# Side-chain replacements in a minibinder against a DUF192 protein

A lone histidine, set in a loop just ahead of two phenylalanines, distinguishes the site studied here on a bacterial DUF192 domain-containing protein. An 84-residue helical minibinder was modelled against this site, and each trial applied replacements to the best design so far. Every structure and every statement about binding below came from computation rather than experiment.

Target sequence, possibly one domain of the protein: MRLLYNDKEIVLYECKSFFSRLKGFMFTKNIDKALLFDRCNSIHTFFMKENIDVIMCDKDNNILYYYKDLGKNKVILPKKNVRKVFETPSNYFDIEIGKKMIISEN

Starting binder: NNKEFDKAIEIAKEFSKGDNEVMIFFLIALATNKRDFSKEARKKLKELIEEYKEKVKGNPKLEEKIKILEKVYDEKEKMIEEEN

Predicted structure:
Amino acid sequence: MRLLYNDKEIVLYECKSFFSRLKGFMFTKNIDKALLFDRCNSIHTFFMKENIDVIMCDKDNNILYYYKDLGKNKVILPKKNVRKVFETPSNYFDIEIGKKMIISEN
Amino acid sequence: NNKEFDKAIEIAKEFSKGDNEVMIFFLIALATNKRDFSKEARKKLKELIEEYKEKVKGNPKLEEKIKILEKVYDEKEKMIEEEN
């Protein structure tokens, strides 16, 4: 899978299993891919080695919240209508609220 | 499921090595993911939160983290109940 926005793309990995969803990017350096968490409306940054971008979407991939270069040891409380969370390398996309994230299955 | 939750708690305790701050961070990580947990696992998580709340009494820094953990837990429970 790939995540697309404004003519940029990145390799996208969906975290489906219990432990993959729990781990995410915890303990990870040199992040070079994006993660998708479906059925997700909150996040934390404990045990993170790097800052990340967090993009929170509804069920149709409309961008509802964007946290650029989110620091360590933070919690984003559950957000109503958020159904998907994307985590990307810090400052990778130039996100605008109300636009869509695009998932390519190639 | 209960097996994966129980294993996650074992790993968290081994990794934390008695450090209450590290354990609280793991509990926050679990609370952000509890939507997919069984009712039994969510109950076990609540019991752990109460246990660590007692363990860190008198430590304002860790008490603050416990309050954040409780907020996440409670907001997630509300959302689960509304869906049911």

## 1. D36E and K76I

Binder Asp36, on helix 2, formed salt bridges with target Arg21 and Arg39. Binder Lys76, on helix 4, hydrogen-bonded to target Asn41 and Ser42 and touched Pro78. Compared with the starting design, the pair of replacements was predicted to reduce affinity greatly. No reliable pose emerged, so contacts could not explain the loss, and the pair was discarded.

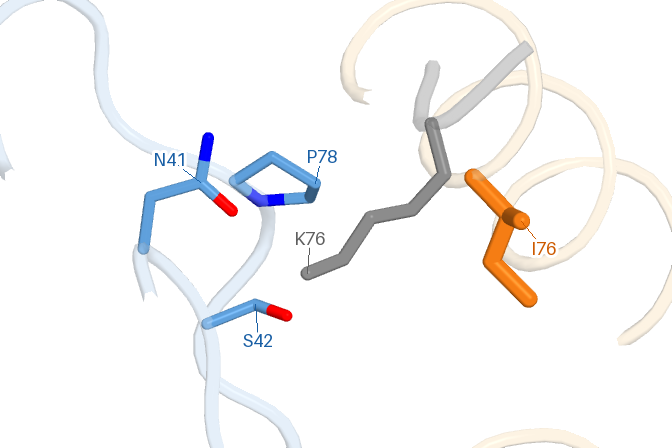
K76I near target Asn41, Ser42 and Pro78, with the variant overlaid on the earlier pose (old side chain gray, new orange, target residues blue). The close-ups each come from a single predicted structure, whose polar contacts are dashed; only those that persist from model to model count as bonds in the text.

## 2. F25K

Binder Phe25, on helix 2, lay against the target's loop residues Phe46 and Phe47. Predicted binding after F25K was much weaker. The lysine found no steady partner, and the binder shifted, losing helix 1 contacts with target Phe18 and Phe19. In this background, the phenylalanine may have helped hold the pose.

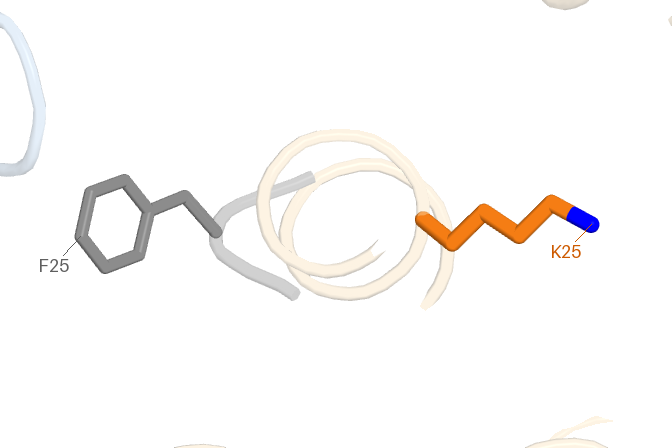
F25K, with the old binder overlaid on the new pose and no target residue near enough to draw.

## 3. A29I

Binder Ala29, on helix 2, sat against target His44. The expected effect of A29I on affinity was detrimental. Isoleucine kept that contact and also reached target Leu22, Phe46 and Phe47, but binder Ala8 and Val22 lost contacts. The branched side chain may have crowded a close-fitting spot.

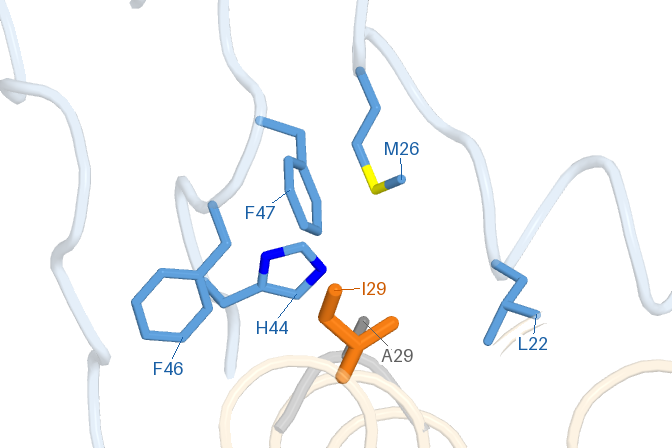
A29I with target Leu22, Met26, His44, Phe46 and Phe47.

## 4. V22E, I28L and K65M

On binder helix 2, Val22 touched target Phe47 and Ile28 touched target Phe46, while Lys65 on helix 4 had no steady partner. The combination was computed to be neutral for binding and was not kept. Binder Glu22 only grazed Phe47, Leu28 added target Val75, and Met65 remained unengaged. Small gains and losses may have cancelled.

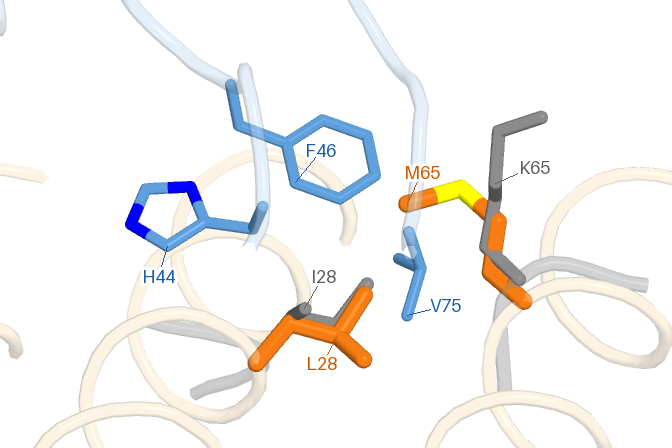
I28L and K65M with target His44, Phe46 and Val75.

## 5. F25A, L30K and K65M

Binder Phe25 met target Phe46 and Phe47, its helix 2 neighbor Leu30 met target Leu22, and binder Lys65 was unengaged. These replacements were predicted to roughly preserve affinity, so the starting design stayed. Binder Ala25 still touched both rings, Lys30 moved to target Phe18, and Met65 reached Phe46. An aromatic residue at binder position 25 thus seemed dispensable in this combination.

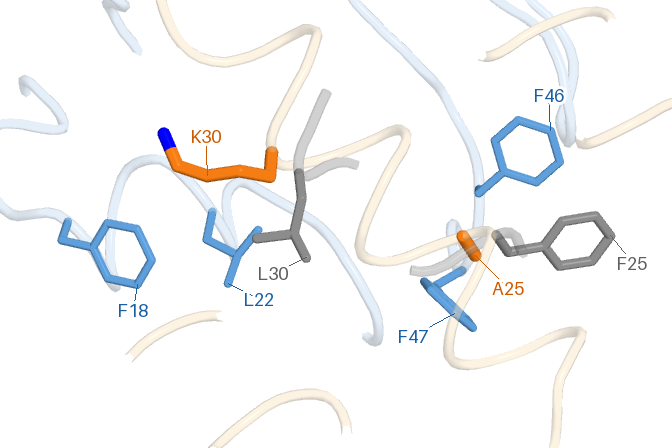
F25A and L30K with target Phe18, Leu22, Phe46 and Phe47.

## 6. E4L

Binder Glu4, on helix 1, rested against target Phe18 and Phe19. Modelled binding after E4L was about the same, and it was not kept. Leucine touched the same rings, suggesting that the methylene groups of glutamate already supplied enough nonpolar surface.

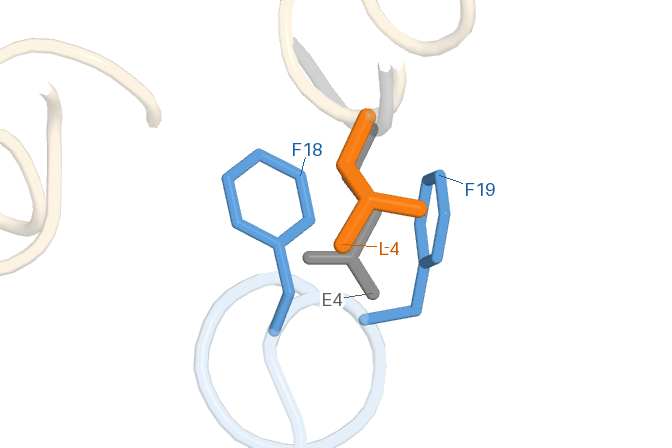
E4L with target Phe18 and Phe19.

## 7. F26I, I28Q and K71E

Binder Phe26 and Ile28, on helix 2, touched target Phe47 and Phe46 respectively, and Lys71 on helix 4 touched target Leu77. The predicted effect on affinity was detrimental. Each new residue retained its partner, and binder Gln28 added target Val75, so the contacts did not explain the decline. Placing a polar amide against nonpolar groups was one possible cost.

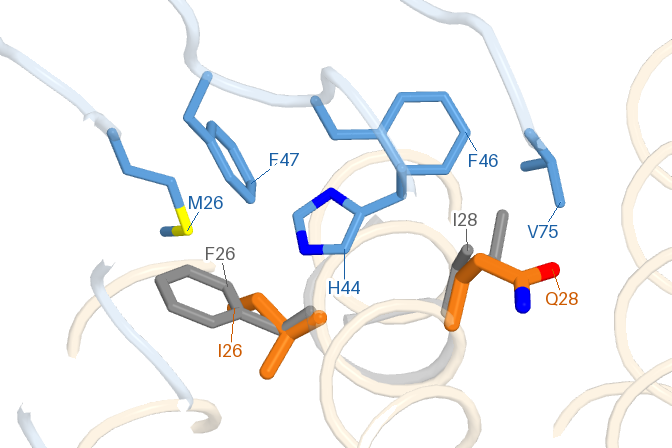
I28Q and F26I with target Met26, His44, Phe46, Phe47 and Val75.

## 8. L30I and E75H

Binder Leu30 leaned on target Leu22, and Glu75, on helix 4, on target Pro78. This pair was computed to be unfavorable for binding. Binder His75 kept its contact and hydrogen-bonded to the Pro78 backbone, but Ile30 scarcely reached Leu22, and binder Asp36 lost its salt bridge to target Arg21. These losses may have outweighed the new bond.

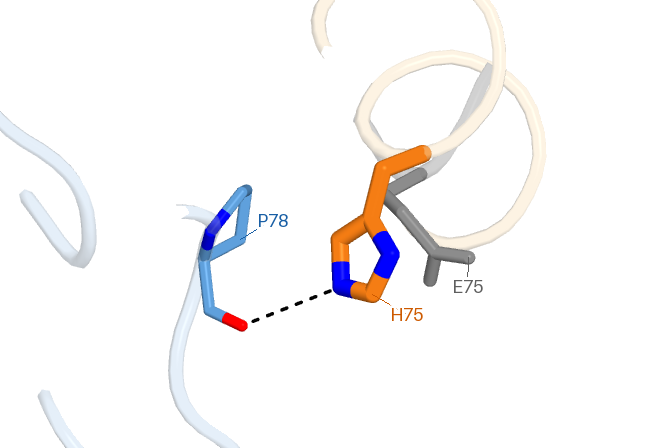
E75H with target Pro78.

## 9. K76Q

Binder Lys76 hydrogen-bonded to target Asn41 and Ser42 while lying against Pro78. Compared with the starting design, K76Q was predicted to enhance affinity greatly, and it was carried forward. Glutamine kept Asn41 and Pro78 but released Ser42, and binder Thr32 settled against target Ser42 and Ile43. A neutral amide may suit this loop because it costs less to withdraw from water than a charged amine.

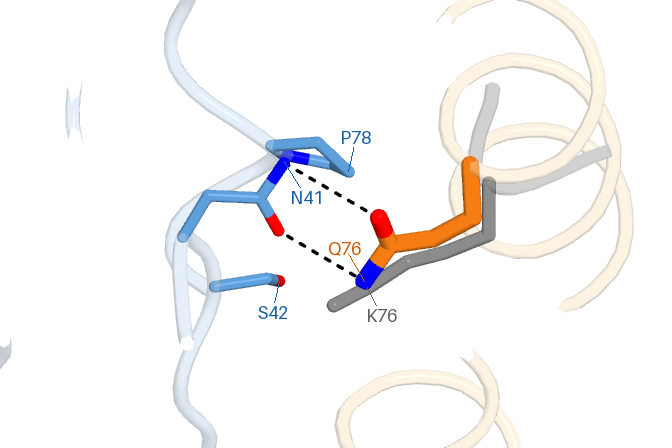
K76Q with target Asn41, Ser42 and Pro78.

## 10. K7E and K34A

Binder Lys7, on helix 1, touched target Phe19, whereas Lys34 on helix 2 had no steady partner. Predicted binding after the two replacements was stronger, and both were kept. Binder Glu7 only brushed Phe19 and Ala34 stayed unengaged, but binder Asn33 gained a hydrogen bond to the backbone of target Arg21, and binder Asp36 nestled against that arginine. Less positive charge may have helped near this basic site, although neither replacement was isolated.

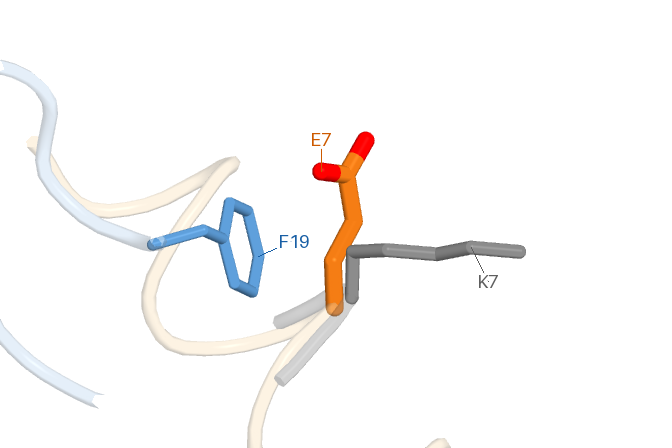
K7E with target Phe19.

## 11. T32E, I68W and Q76V

Binder Thr32, on helix 2, lay along target Ser42, Ile43 and His44. On helix 4, Ile68 touched target Val75, and Gln76 engaged target Asn41 and Pro78. The expected effect on affinity was strongly detrimental. Binder Glu32 hydrogen-bonded to the His44 backbone but left Ser42, Trp68 traded Val75 for target Phe46, and Val76 made no steady contact. Loosening of helix 4 was a plausible cause.

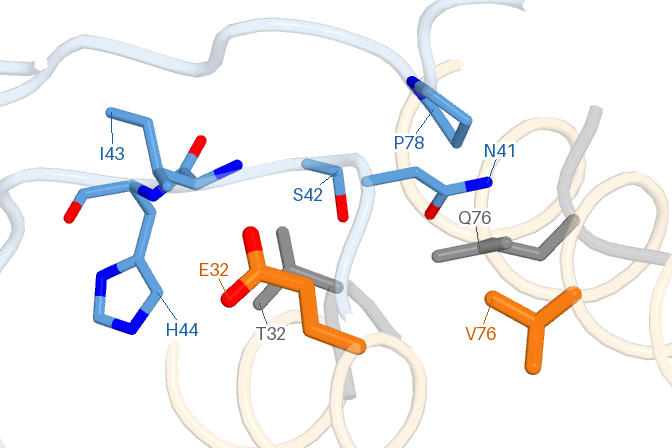
T32E and Q76V with target Asn41, Ser42, Ile43, His44 and Pro78.

## 12. F25K and Q76I

Binder Phe25 covered target Phe46 and Phe47, and binder Gln76 bonded to target Asn41 beside Pro78. The pair was modelled as neutral for binding and was not adopted. Binder Ile76 retained only Pro78. Unlike in trial 2, Lys25 lay against both rings, presumably through its aliphatic stem, so its effect appeared to depend on the surrounding sequence.

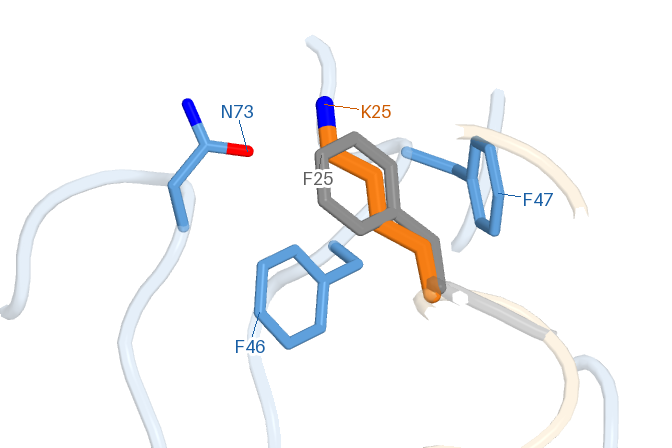
F25K with target Phe46, Phe47 and Asn73.

## 13. F25K, N33R and A41V

Binder Phe25 still met target Phe46 and Phe47, Asn33 on helix 2 bonded to the backbone of target Arg21, and Ala41 on helix 3 had no steady partner. Compared with the best design so far, the replacements were predicted to enhance affinity, and all three were carried forward.

Binder Lys25 held both rings and Val41 remained unengaged. Binder Arg33 hydrogen-bonded to the backbones of target Arg21 and Ser42 and rested against target Arg21 and Phe37. This bridge, which suits a long side chain with several donors, was a likely but unisolated contributor. The gain came despite binder Arg35 approaching the like-charged target Arg83.

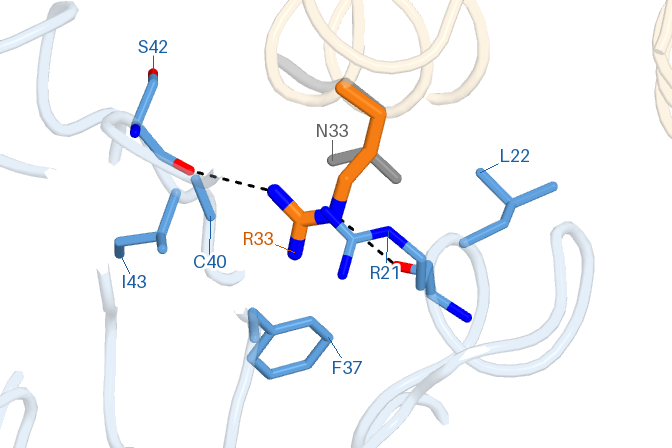
N33R with target Arg21, Leu22, Phe37, Cys40, Ser42 and Ile43.

## 14. V22E, F37Y and Q76K

Binder Val22 touched target Phe47, the binder's loop residue Phe37 touched target Phe18, and binder Gln76 engaged target Asn41 and Pro78. Computed binding after these replacements was weaker. Binder Glu22 hardly reached Phe47, Tyr37 had no steady partner, and Lys76 regained its bond to target Ser42. Trial 9 made the restored lysine a reasonable suspect, though the diminished nonpolar contacts may also have mattered.

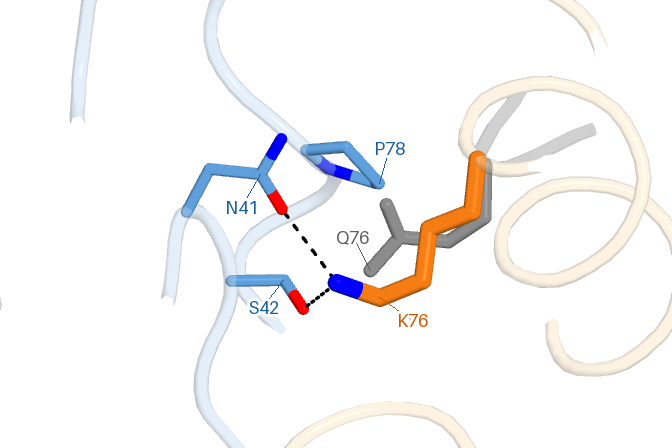
Q76K with target Asn41, Ser42 and Pro78.

## 15. F26W and F37I

Binder Phe26 and Phe37 contacted target Phe47 and Phe18 respectively. Essentially no effect on affinity was expected from this pair, which was not kept. Binder Trp26 spread across target Leu22, Met26, Phe27 and Phe47, while Ile37 retained Phe18. Both positions seemed to tolerate another hydrophobic residue, but the contacts did not explain why wider coverage brought no gain.

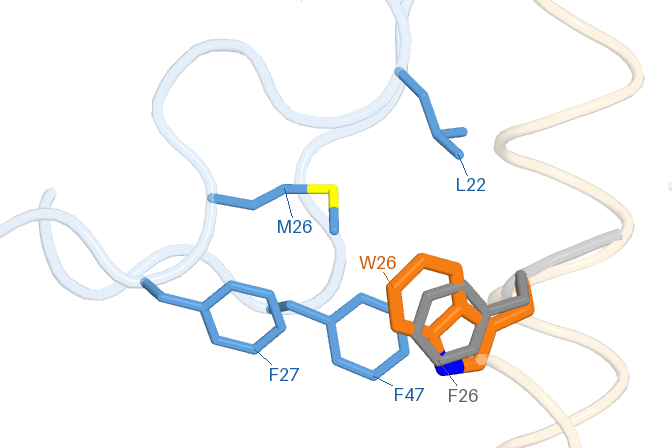
F26W with target Leu22, Met26, Phe27 and Phe47.

## 16. L30S, I68T and E83F

Binder Leu30 and Ile68 touched target Leu22 and Val75 respectively, and Glu83, on helix 4, formed a salt bridge with target Arg83. The set was predicted to be highly unfavorable for binding. Binder Ser30 only skimmed Leu22, Thr68 retained Val75, and Phe83 lay against Arg83 with no charge to pair. Reduced hydrophobic burial and the lost salt bridge could each have contributed.

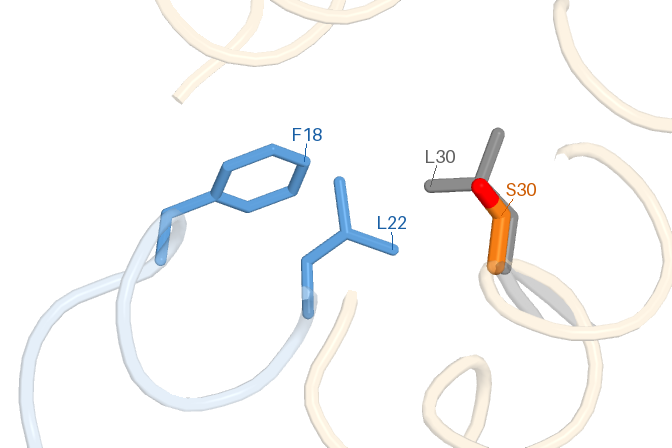
L30S with target Phe18 and Leu22.

## 17. T32Q, V72I and Q76K

Binder Thr32 lay along target Ser42 to His44. On helix 4, Val72 and Gln76 touched target Pro78, with Gln76 also bonding to target Asn41. Compared with the best design so far, the replacements were predicted to reduce affinity greatly. Binder Gln32 and Lys76 both hydrogen-bonded to Ser42, binder Arg33 lost its bond to that residue's backbone, and Ile72 moved to target Leu77. The longer side chains may have disrupted the arginine bridge.

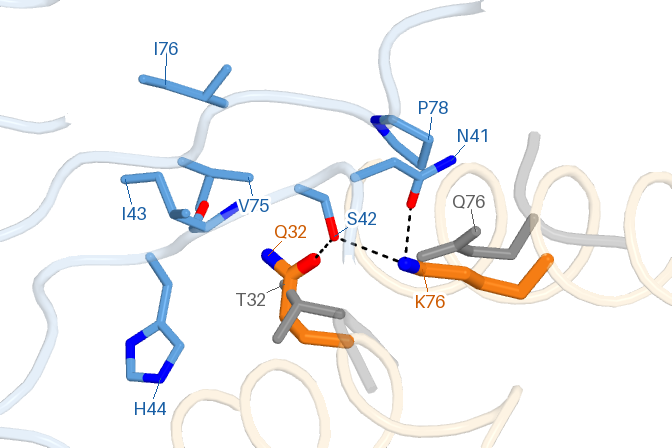
T32Q and Q76K with target Asn41 to His44, Val75, Ile76 and Pro78.

## 18. N1S

Asn1, at the binder's amino terminus, made only glancing contact with target Phe18. Predicted binding after N1S was about the same, and it was not kept. Serine was equally peripheral, which probably left it little influence.

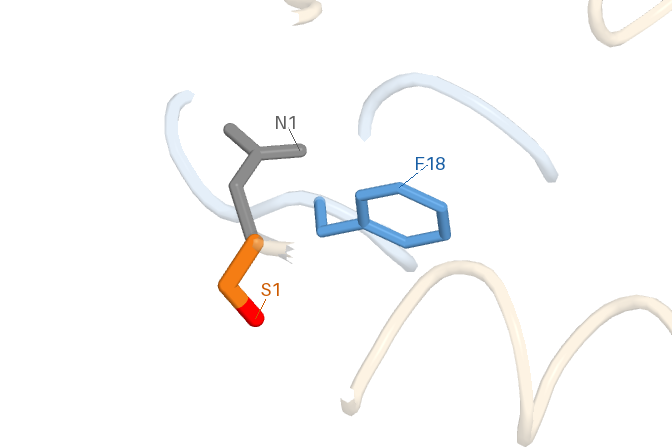
N1S with target Phe18.

## The resulting design and the preferences of the site

The best design overall came from trial 13 and carried K7E, F25K, N33R, K34A, A41V and K76Q. It was predicted to bind far better than the starting design, with a confidently modelled interface.

Final binder: NNKEFDEAIEIAKEFSKGDNEVMIKFLIALATRARDFSKEVRKKLKELIEEYKEKVKGNPKLEEKIKILEKVYDEQEKMIEEEN

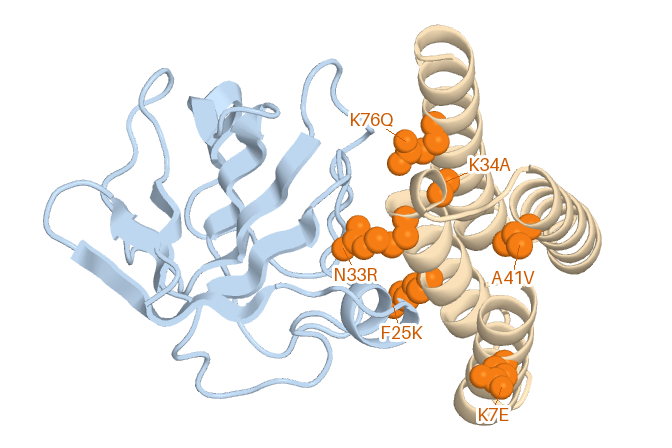
The whole final complex, with the target pale blue, the binder pale orange and side chains that differ from the start as orange spheres.

The predictions favored nonpolar cover over the target's exposed hydrophobic residues. Binder positions 4, 5, 8 and 37 covered the patch at target Phe18 and Phe19; positions 22, 25, 26 and 28 covered target Phe46 and Phe47; and Ile68 and Val72 met target Val75 and Pro78. Aromatic rings were not always needed, although lysine at binder position 25 was tolerated only alongside other replacements. At the center, the favored binder had a small Ala29 against target His44, Leu30 reaching target Leu22, and a compact Thr32 along the histidine's loop.

Among polar positions, the clearest predicted preference was for neutral glutamine over lysine at binder position 76, beside target Asn41. An arginine at binder position 33 bridging target backbone groups, and the removal of lysines at 7 and 34, were favored as parts of combinations. The predictions argued against bulk at binder position 29 and lysine at 76. With less certainty, because those replacements came in groups, they also disfavored long polar side chains at 32, serine at 30, and loss of the salt bridge from binder Glu83 to target Arg83.